# Nanobody design against a TerB family tellurite resistance protein

Target, a TerB family protein from a Marinimicrobia bacterium (possibly a single domain): MREAHDWVEKTLFILFSYAHITDWELADSERSLIQSKTRYIFKHINGDLKKYPSDIIEKKMVKAYQYWNEVKEDSVDEVLSELQAISSEIVSQNWFNSDFAEKLIEFLAEIAKADGVVLESEKFTLVDLANLWKVKPHL

Starting nanobody (VHH): QVQLQESGGGLVQAGGSLRLSCAVSGITASNNPMYWYRQAPGKQRELVAIIGVTGLTYYADSAKGRFTISRDNTKNTVYLQMDNLKPEDTAVYYCNAVIFKREYWGQGTQVTVSS

Modelled complex:
Amino acid sequence: MREAHDWVEKTLFILFSYAHITDWELADSERSLIQSKTRYIFKHINGDLKKYPSDIIEKKMVKAYQYWNEVKEDSVDEVLSELQAISSEIVSQNWFNSDFAEKLIEFLAEIAKADGVVLESEKFTLVDLANLWKVKPHL
Amino acid sequence: QVQLQESGGGLVQAGGSLRLSCAVSGITASNNPMYWYRQAPGKQRELVAIIGVTGLTYYADSAKGRFTISRDNTKNTVYLQMDNLKPEDTAVYYCNAVIFKREYWGQGTQVTVSS
């Protein structure tokens, strides 16, 4: 049975799914990129970081990766199902607006580029997600 | 195990129609974008159509207005309806999914359009 997860962790699940991270051991540049995106997401949802322990961002990244990996260990179909559920549910959150949605799509595109050539399927997947969130896919 | 199996190809006269089917197992087809490609003899495989998770579709210029991609979620099956077929549509048609950068392909189904 999977633990309950907060919205920072769920939003990071989306990022990990698009990054296709199979290992926690990331290159320094990839780790730095994901860390900065996590900081942005955390601030947007929770506000001022100084209210929290200095390692909160790292703890969220670790917990979100564990979440993603546990779902993946069940099956690929479970990851796809969970991703679809999160991507639909996020629309109903009071802090989720079109500016944040467009920023997330930008983050996903940056992460996809970080591990090499962006596949045509990855581009379409981002367009499809933009359609779900009713925003423009500035790709 | 993700498996894709195409069917519905055959010989048809120019101007005719065919409907291709792609039976999907191992994943829920509606939770992943699904693709049709084709490959004519001596040519590179080319994209024909995409259907996204939201139902958003994309068509190559050669297919626009003549081909329609769709799916039936109760059968976990993706379709390509091909109308007003031309001899240049002659190719092996492939169903495709890409999941976490892994590509899955069916065996292909031959479409031959005679003049």

Residues are numbered sequentially along each chain, not by an antibody scheme. All structures and binding effects here are computed, and none is an experimental result.

The site is mostly helical. The binder's CDR1 lies against target Asp77 and Leu80, while CDR2 covers target Phe124 and hydrogen-bonds to Asp128 and Asn131. In CDR3, binder Phe100 sits among target Ser17, His20, Val76 and Val79, and binder Lys101 pairs with target Asp115 and Glu122.

Each variant is built on, and compared with, the working design, meaning the best one so far.

## 1. p.Leu56Lys and p.Lys101Leu

Applied to the starting binder, this pair is predicted to be highly detrimental to binding. The variant has no reliable modelled pose. Beforehand, Leu56 in CDR2 rests on target Phe124 and Val127, and Lys101 in CDR3 forms salt bridges with target Asp115 and Glu122. The swap plausibly mismatches both sites, putting charge on a nonpolar patch and removing it from an acidic one.

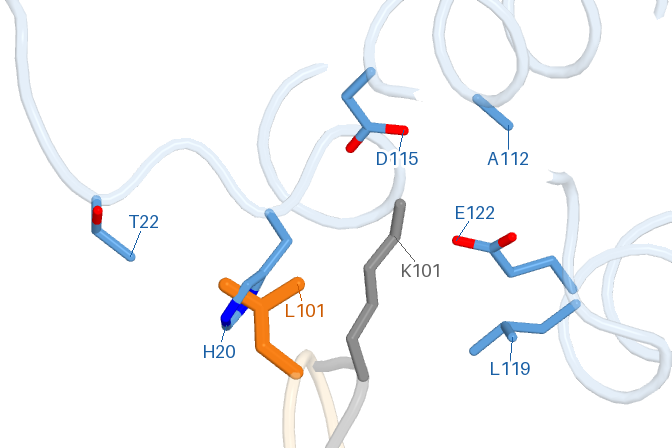
The p.Lys101Leu substitution is overlaid on the earlier pose near target Asp115 and Glu122, with the old side chain gray, the new one orange and target residues blue. Each close-up shows one of several predicted models, with close polar atoms joined by dashes; the description keeps to bonds found in a majority of the models.

## 2. p.Ile27Asn and p.Ile99Met

One would expect this variant to bind far more weakly than the working design. Ile27 in CDR1 and Ile99 in CDR3 both lean on target Leu80, and no convincing pose remains once they are replaced. Asparagine is polar and methionine more flexible, so either could loosen this hydrophobic cluster.

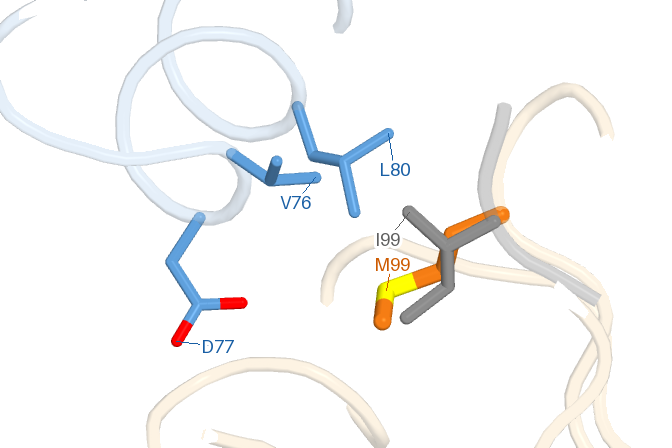
The p.Ile99Met substitution is shown with target Val76, Asp77 and Leu80.

## 3. p.Tyr35Lys and p.Gly52Asn

These substitutions are predicted to leave the binder much less able to bind. Tyr35 in CDR1 originally contacts target Ser121, while Gly52 in CDR2 only grazes target Phe124 and Asp128. The variant cannot be placed with confidence. A charge at the interface or added bulk in place of glycine could be responsible.

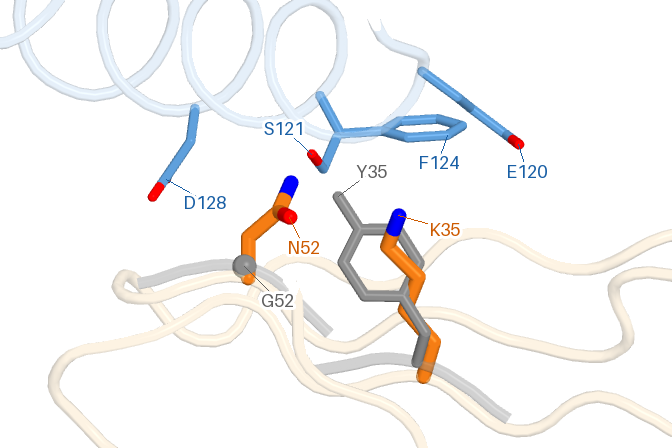
The p.Tyr35Lys and p.Gly52Asn substitutions appear with target Ser121, Phe124 and Asp128.

## 4. p.Thr28Arg and p.Gly52Ala

This combination is predicted to be very damaging to binding, and it yields no dependable pose. In the working design, Thr28 in CDR1 hydrogen-bonds to target Asp77 through both backbone and side chain. Arginine complements the charge but may be too long for that geometry. Even alanine may also crowd CDR2 position 52.

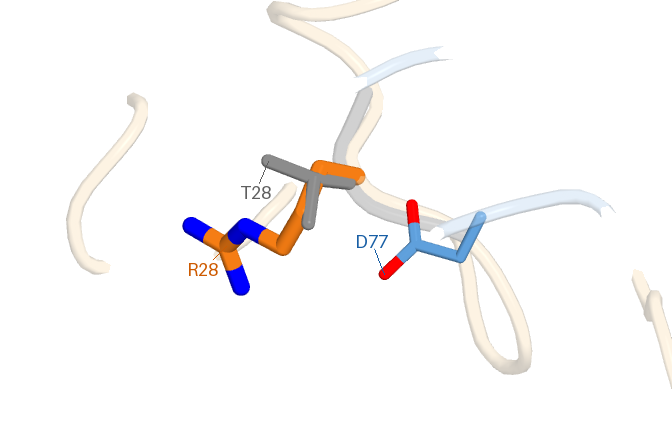
The p.Thr28Arg substitution is overlaid on the earlier pose beside target Asp77.

## 5. p.Ile27Ser and p.Gly52Asn

Much weaker binding is expected of this variant, whose placement is again uncertain. Serine removes most of the nonpolar surface that binder Ile27 offers target Leu80, and asparagine adds bulk near target Phe124 and Asp128. The two effects cannot be separated.

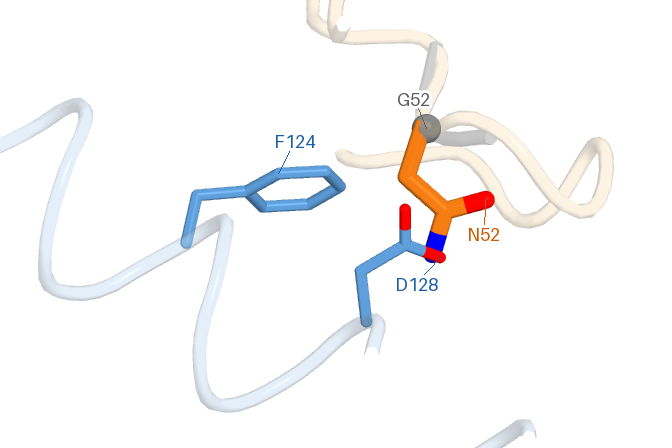
The p.Gly52Asn substitution is overlaid on the earlier pose near target Phe124 and Asp128.

## 6. p.Asn31His and p.Lys101Arg

This variant is thought, from the modelling, to be better able to bind. In CDR1, Asn31 touches only target Leu80, whereas histidine also reaches Ser81 and Gln84 and hydrogen-bonds to Ser81. In CDR3, Arg101 keeps the salt bridge to target Asp115 and trades the one to Glu122 for a hydrogen bond and packing with His20. Broader contact with the charge preserved may explain the gain. Both substitutions enter the working design.

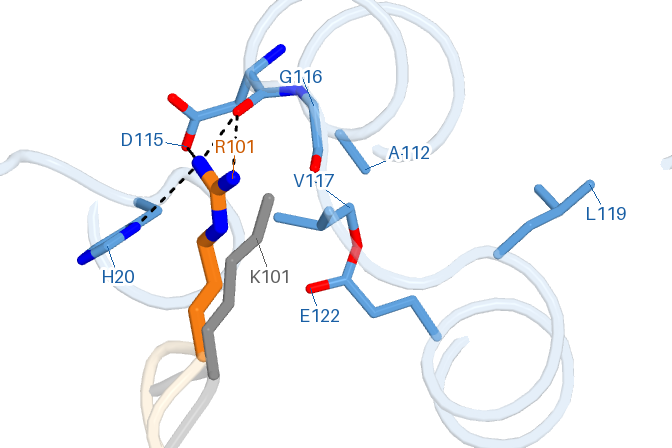
The p.Lys101Arg substitution is shown with target His20, Asp115 and Glu122.

## 7. p.Ile50Glu and p.Gly52Ser

Together, these CDR2 substitutions are predicted to harm binding severely. No credible pose emerges. Binder Ile50 normally lies on target Phe124, so glutamate would bring a charge against an aromatic ring, near the acidic Asp128. Serine also takes up room that Gly52 leaves free.

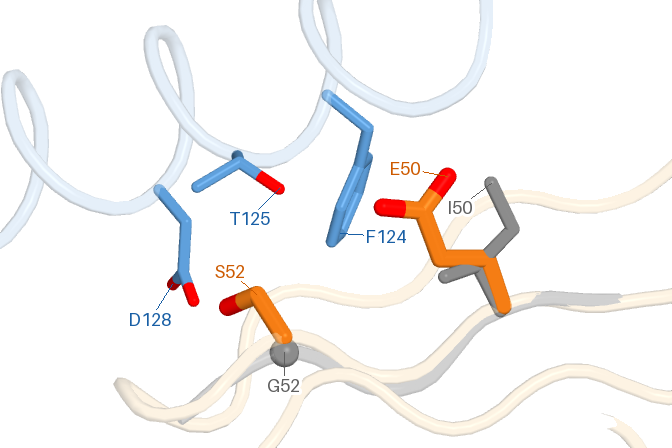
The p.Ile50Glu and p.Gly52Ser substitutions are overlaid on the earlier pose near target Phe124 and Asp128.

## 8. p.Ile99Thr and p.Arg101Lys

One would expect this CDR3 variant to bind much less tightly. It lacks a trustworthy pose. Lysine cannot copy all of arginine's interactions with target His20 and Asp115, but it is compatible with the starting interface. Suspicion therefore leans toward threonine, which is smaller and more polar than the Ile99 that contacts target Leu80.

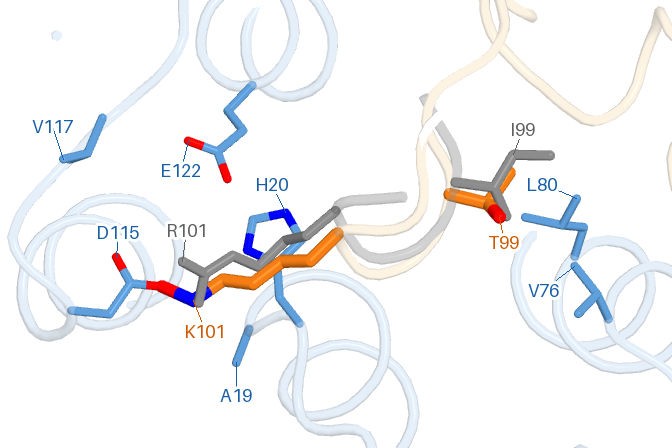
The p.Arg101Lys and p.Ile99Thr substitutions appear with target His20, Leu80, Asp115 and Glu122.

## 9. p.Gly52Thr and p.Phe100Trp

The binder is predicted to be far less able to bind with this pair. Unlike glycine, Thr52 hydrogen-bonds to target Asp128. In CDR3, Trp100 keeps phenylalanine's contacts with target Ser17, Val76 and Val79, adds Trp68 and bonds to the Ser17 backbone.

Elsewhere, binder His31 switches its hydrogen bond from target Ser81 to Asp77, binder Pro33 leaves target Phe124, and binder Thr54 loses its bond to target Asn131. The larger side chains may gain local contacts at the expense of overall fit.

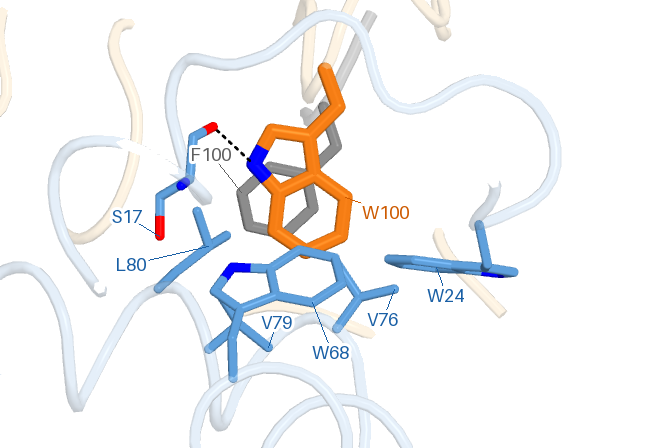
The p.Phe100Trp substitution is shown with target Ser17, Trp68, Val76 and Val79.

## 10. p.Ile27Leu and p.Arg101Phe

Applied to the working design, these substitutions are predicted to be strongly detrimental to binding. Leu27 only brushes target Asp77 and Leu80, where isoleucine packs against both. Phe101 touches target Ile21 but gives up arginine's Asp115 salt bridge and His20 contacts. Binder Val53 gains contact with target Gln84, while binder His31 loses that contact and its Ser81 bond. Lost charge pairing and looser CDR1 packing are both plausible causes.

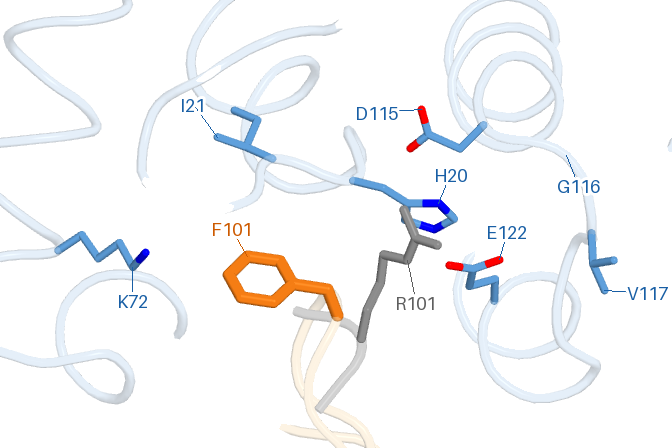
The p.Arg101Phe substitution is shown with target His20, Ile21, Asp115 and Glu122.

## 11. p.Ile50Phe and p.Gly52Pro

This variant is expected to bind far more weakly, and its pose is unresolved. Phenylalanine is hydrophobic like binder Ile50 but may be too large beside target Phe124. Proline restricts the backbone where glycine is permissive and could distort CDR2.

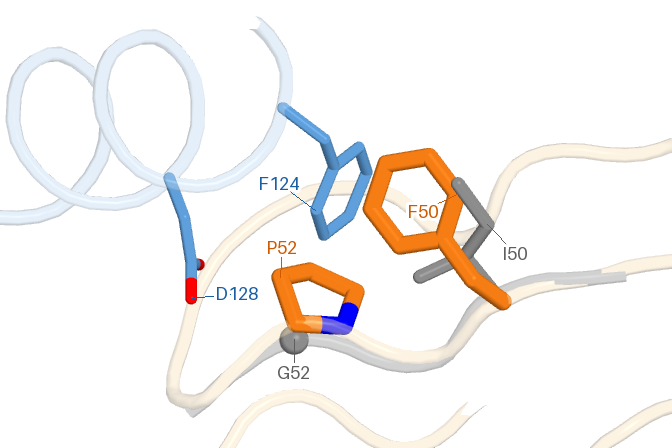
The p.Ile50Phe and p.Gly52Pro substitutions are overlaid on the earlier pose near target Phe124 and Asp128.

## 12. p.Ala29Val and p.Tyr35Leu

These CDR1 substitutions are predicted to leave the binder better able to bind. Neither alanine nor valine at 29 touches the target consistently, and Leu35 contacts target Ser121 as tyrosine does. Around them, binder Pro33 moves from target Phe124 to Thr125, and binder Leu47 meets target Glu120. Binder His31 exchanges its Ser81 bond and Gln84 contact for a bond to target Asp77. The binder may settle slightly differently, though the contacts give no clear cause. Both substitutions are carried forward.

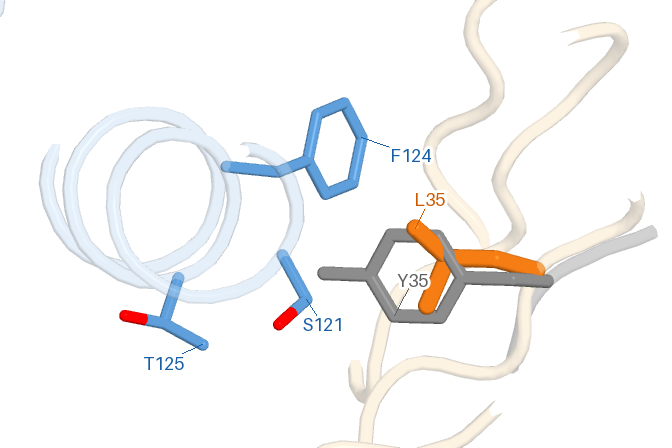
The p.Tyr35Leu substitution is shown with target Ser121, Phe124 and Thr125.

## 13. p.His31Arg and p.Arg101Lys

This pair is predicted to be roughly neutral for binding. Arg31 turns histidine's hydrogen bond with target Asp77 into a salt bridge and still contacts Leu80 and Ser81. In the current working design, Arg101 pairs with both target Asp115 and Glu122. Lysine does the same, while bonding to the backbone of Ala112 instead of Val117. Binder Val98 loses contact with target Glu122. Similar chemistry seems to give a similar result, and neither substitution is kept.

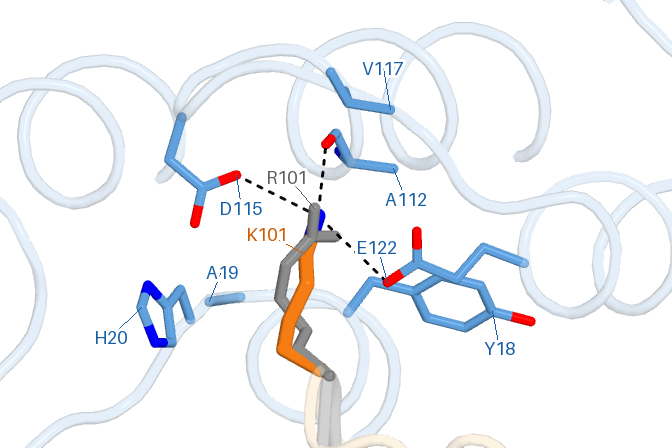
The p.Arg101Lys substitution is shown with target His20, Ala112, Asp115 and Glu122.

## 14. p.Pro33Gln and p.Arg101Lys

One would expect this variant to bind more tightly than the working design. In CDR1, Pro33 simply rests on target Thr125, whereas glutamine hydrogen-bonds to Thr125 and the Ser121 backbone. Lys101 retains both salt bridges. Binder Thr54 regains its bond to target Asn131, although binder Val98 loses contact with target Leu119, Ser121 and Glu122. Glutamine's new bonds are a likely source of the gain, but it is not tested alone. Both substitutions join the working design.

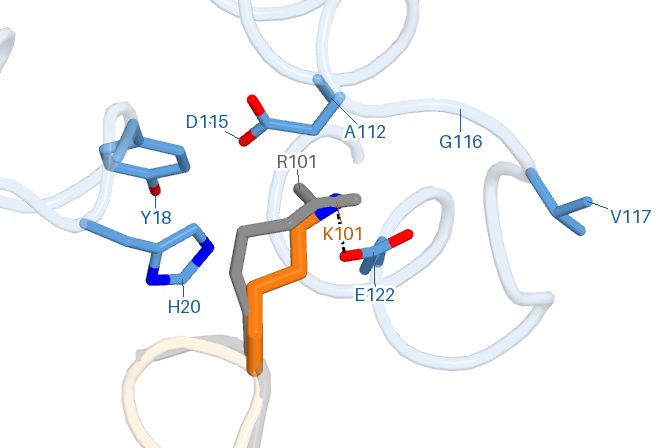
The p.Arg101Lys substitution appears with target His20, Asp115, Val117 and Glu122.

## 15. p.Thr28Ile and p.Thr54Ile

This variant is thought to be much less able to bind, with no reliable pose computed. Binder Thr28 hydrogen-bonds to target Asp77, and Thr54 in CDR2 bonds to target Asp128 and Asn131 while touching Leu132. Isoleucine keeps the branched shape but lacks the hydroxyl, probably leaving those polar partners unsatisfied.

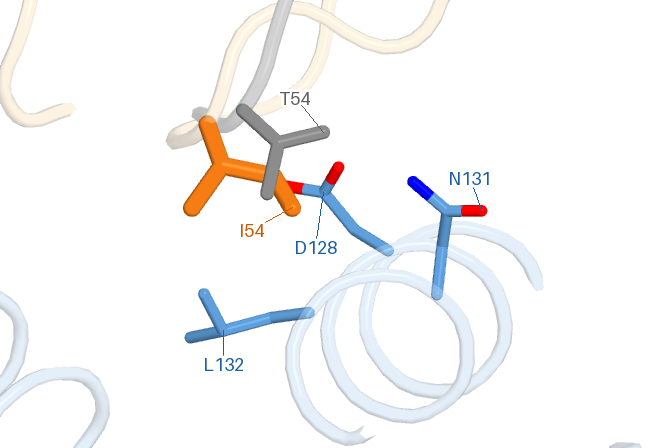
The p.Thr54Ile substitution is shown with target Asp128, Asn131 and Leu132.

## 16. p.Leu56Ile and p.Tyr58Pro

These CDR2 substitutions are predicted to be detrimental to binding. Ile56 keeps leucine's contacts with target Phe124 and Asn131, and Pro58 touches Phe124 as tyrosine does. Binder Lys101 even gains a bond to the backbone of target Ala112. The contacts do not explain the loss, though proline may strain the binder's backbone.

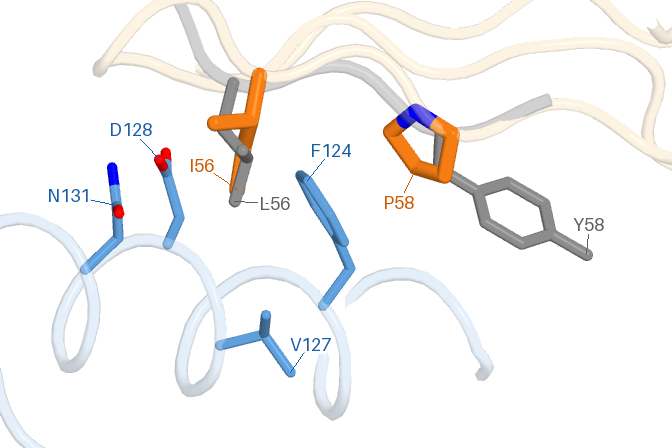
The p.Leu56Ile and p.Tyr58Pro substitutions appear with target Phe124, Val127 and Asn131.

## 17. p.Gln33Tyr and p.Phe100Trp

Far weaker binding is expected of this variant. Tyr33 bonds to target Ser121 and packs against Thr125, replacing glutamine's bonds to the Ser121 backbone and Thr125. Trp100 bonds to the backbone of target Ser17 and keeps phenylalanine's contacts with Trp68, Val76, Val79 and Leu80. Binder His31 gains a bond to target Gln84, but binder Ile27 and Ile99 part from target Asp77 and Leu80, respectively. As in variant 9, extra bulk may displace neighboring contacts.

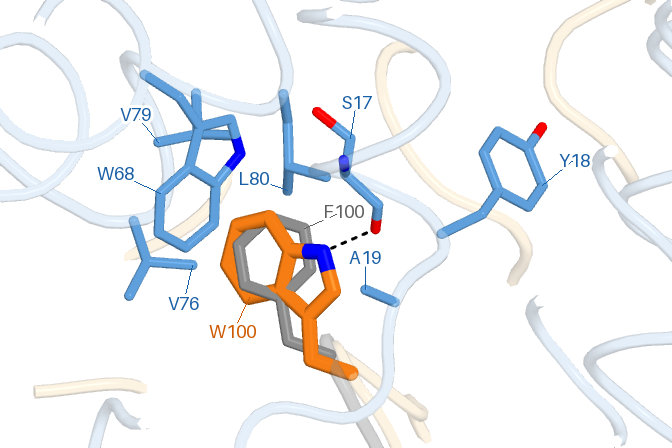
The p.Phe100Trp substitution appears with target Ser17, Trp68, Val76, Val79 and Leu80.

## Final design

The best design overall is variant 14: QVQLQESGGGLVQAGGSLRLSCAVSGITVSHNQMLWYRQAPGKQRELVAIIGVTGLTYYADSAKGRFTISRDNTKNTVYLQMDNLKPEDTAVYYCNAVIFKREYWGQGTQVTVSS

It carries p.Ala29Val, p.Asn31His, p.Pro33Gln and p.Tyr35Leu, all in CDR1, with position 101 back to lysine. It is predicted to bind far better than the starting nanobody, and its interface is modelled with confidence.

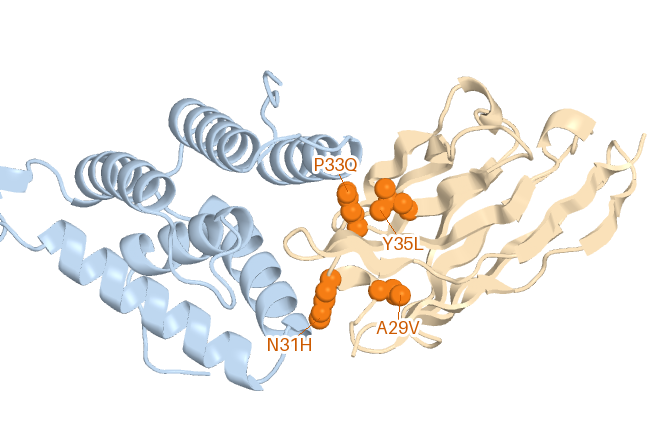
The final complex shows the target in pale blue and the binder in pale orange, with side chains that differ from the start as orange spheres.

## What the target wants from a binder

Substitutions come in pairs throughout, so preferences at single positions are inferences. The predictions favor isoleucine at binder positions 27 and 99 around target Leu80, and phenylalanine at 100 against target Trp68, Val76 and Val79. Over target Phe124, they favor keeping binder Ile50, Leu56 and Tyr58.

For polar contacts, they favor threonine at binder positions 28 and 54, facing target Asp77 and Asp128, and lysine or arginine at 101 for target Asp115 and Glu122. In CDR1, histidine or arginine at 31 suits target Asp77, while Gln33 and Leu35 suit the surface around target Ser121 and Thr125.

The predictions argue against charged or polar replacements in the hydrophobic contacts, removing the threonine hydroxyls or the charge at 101, and enlarging Phe100 to tryptophan. They also favor leaving binder Gly52 alone, since every variant that replaces it is predicted to bind far more weakly.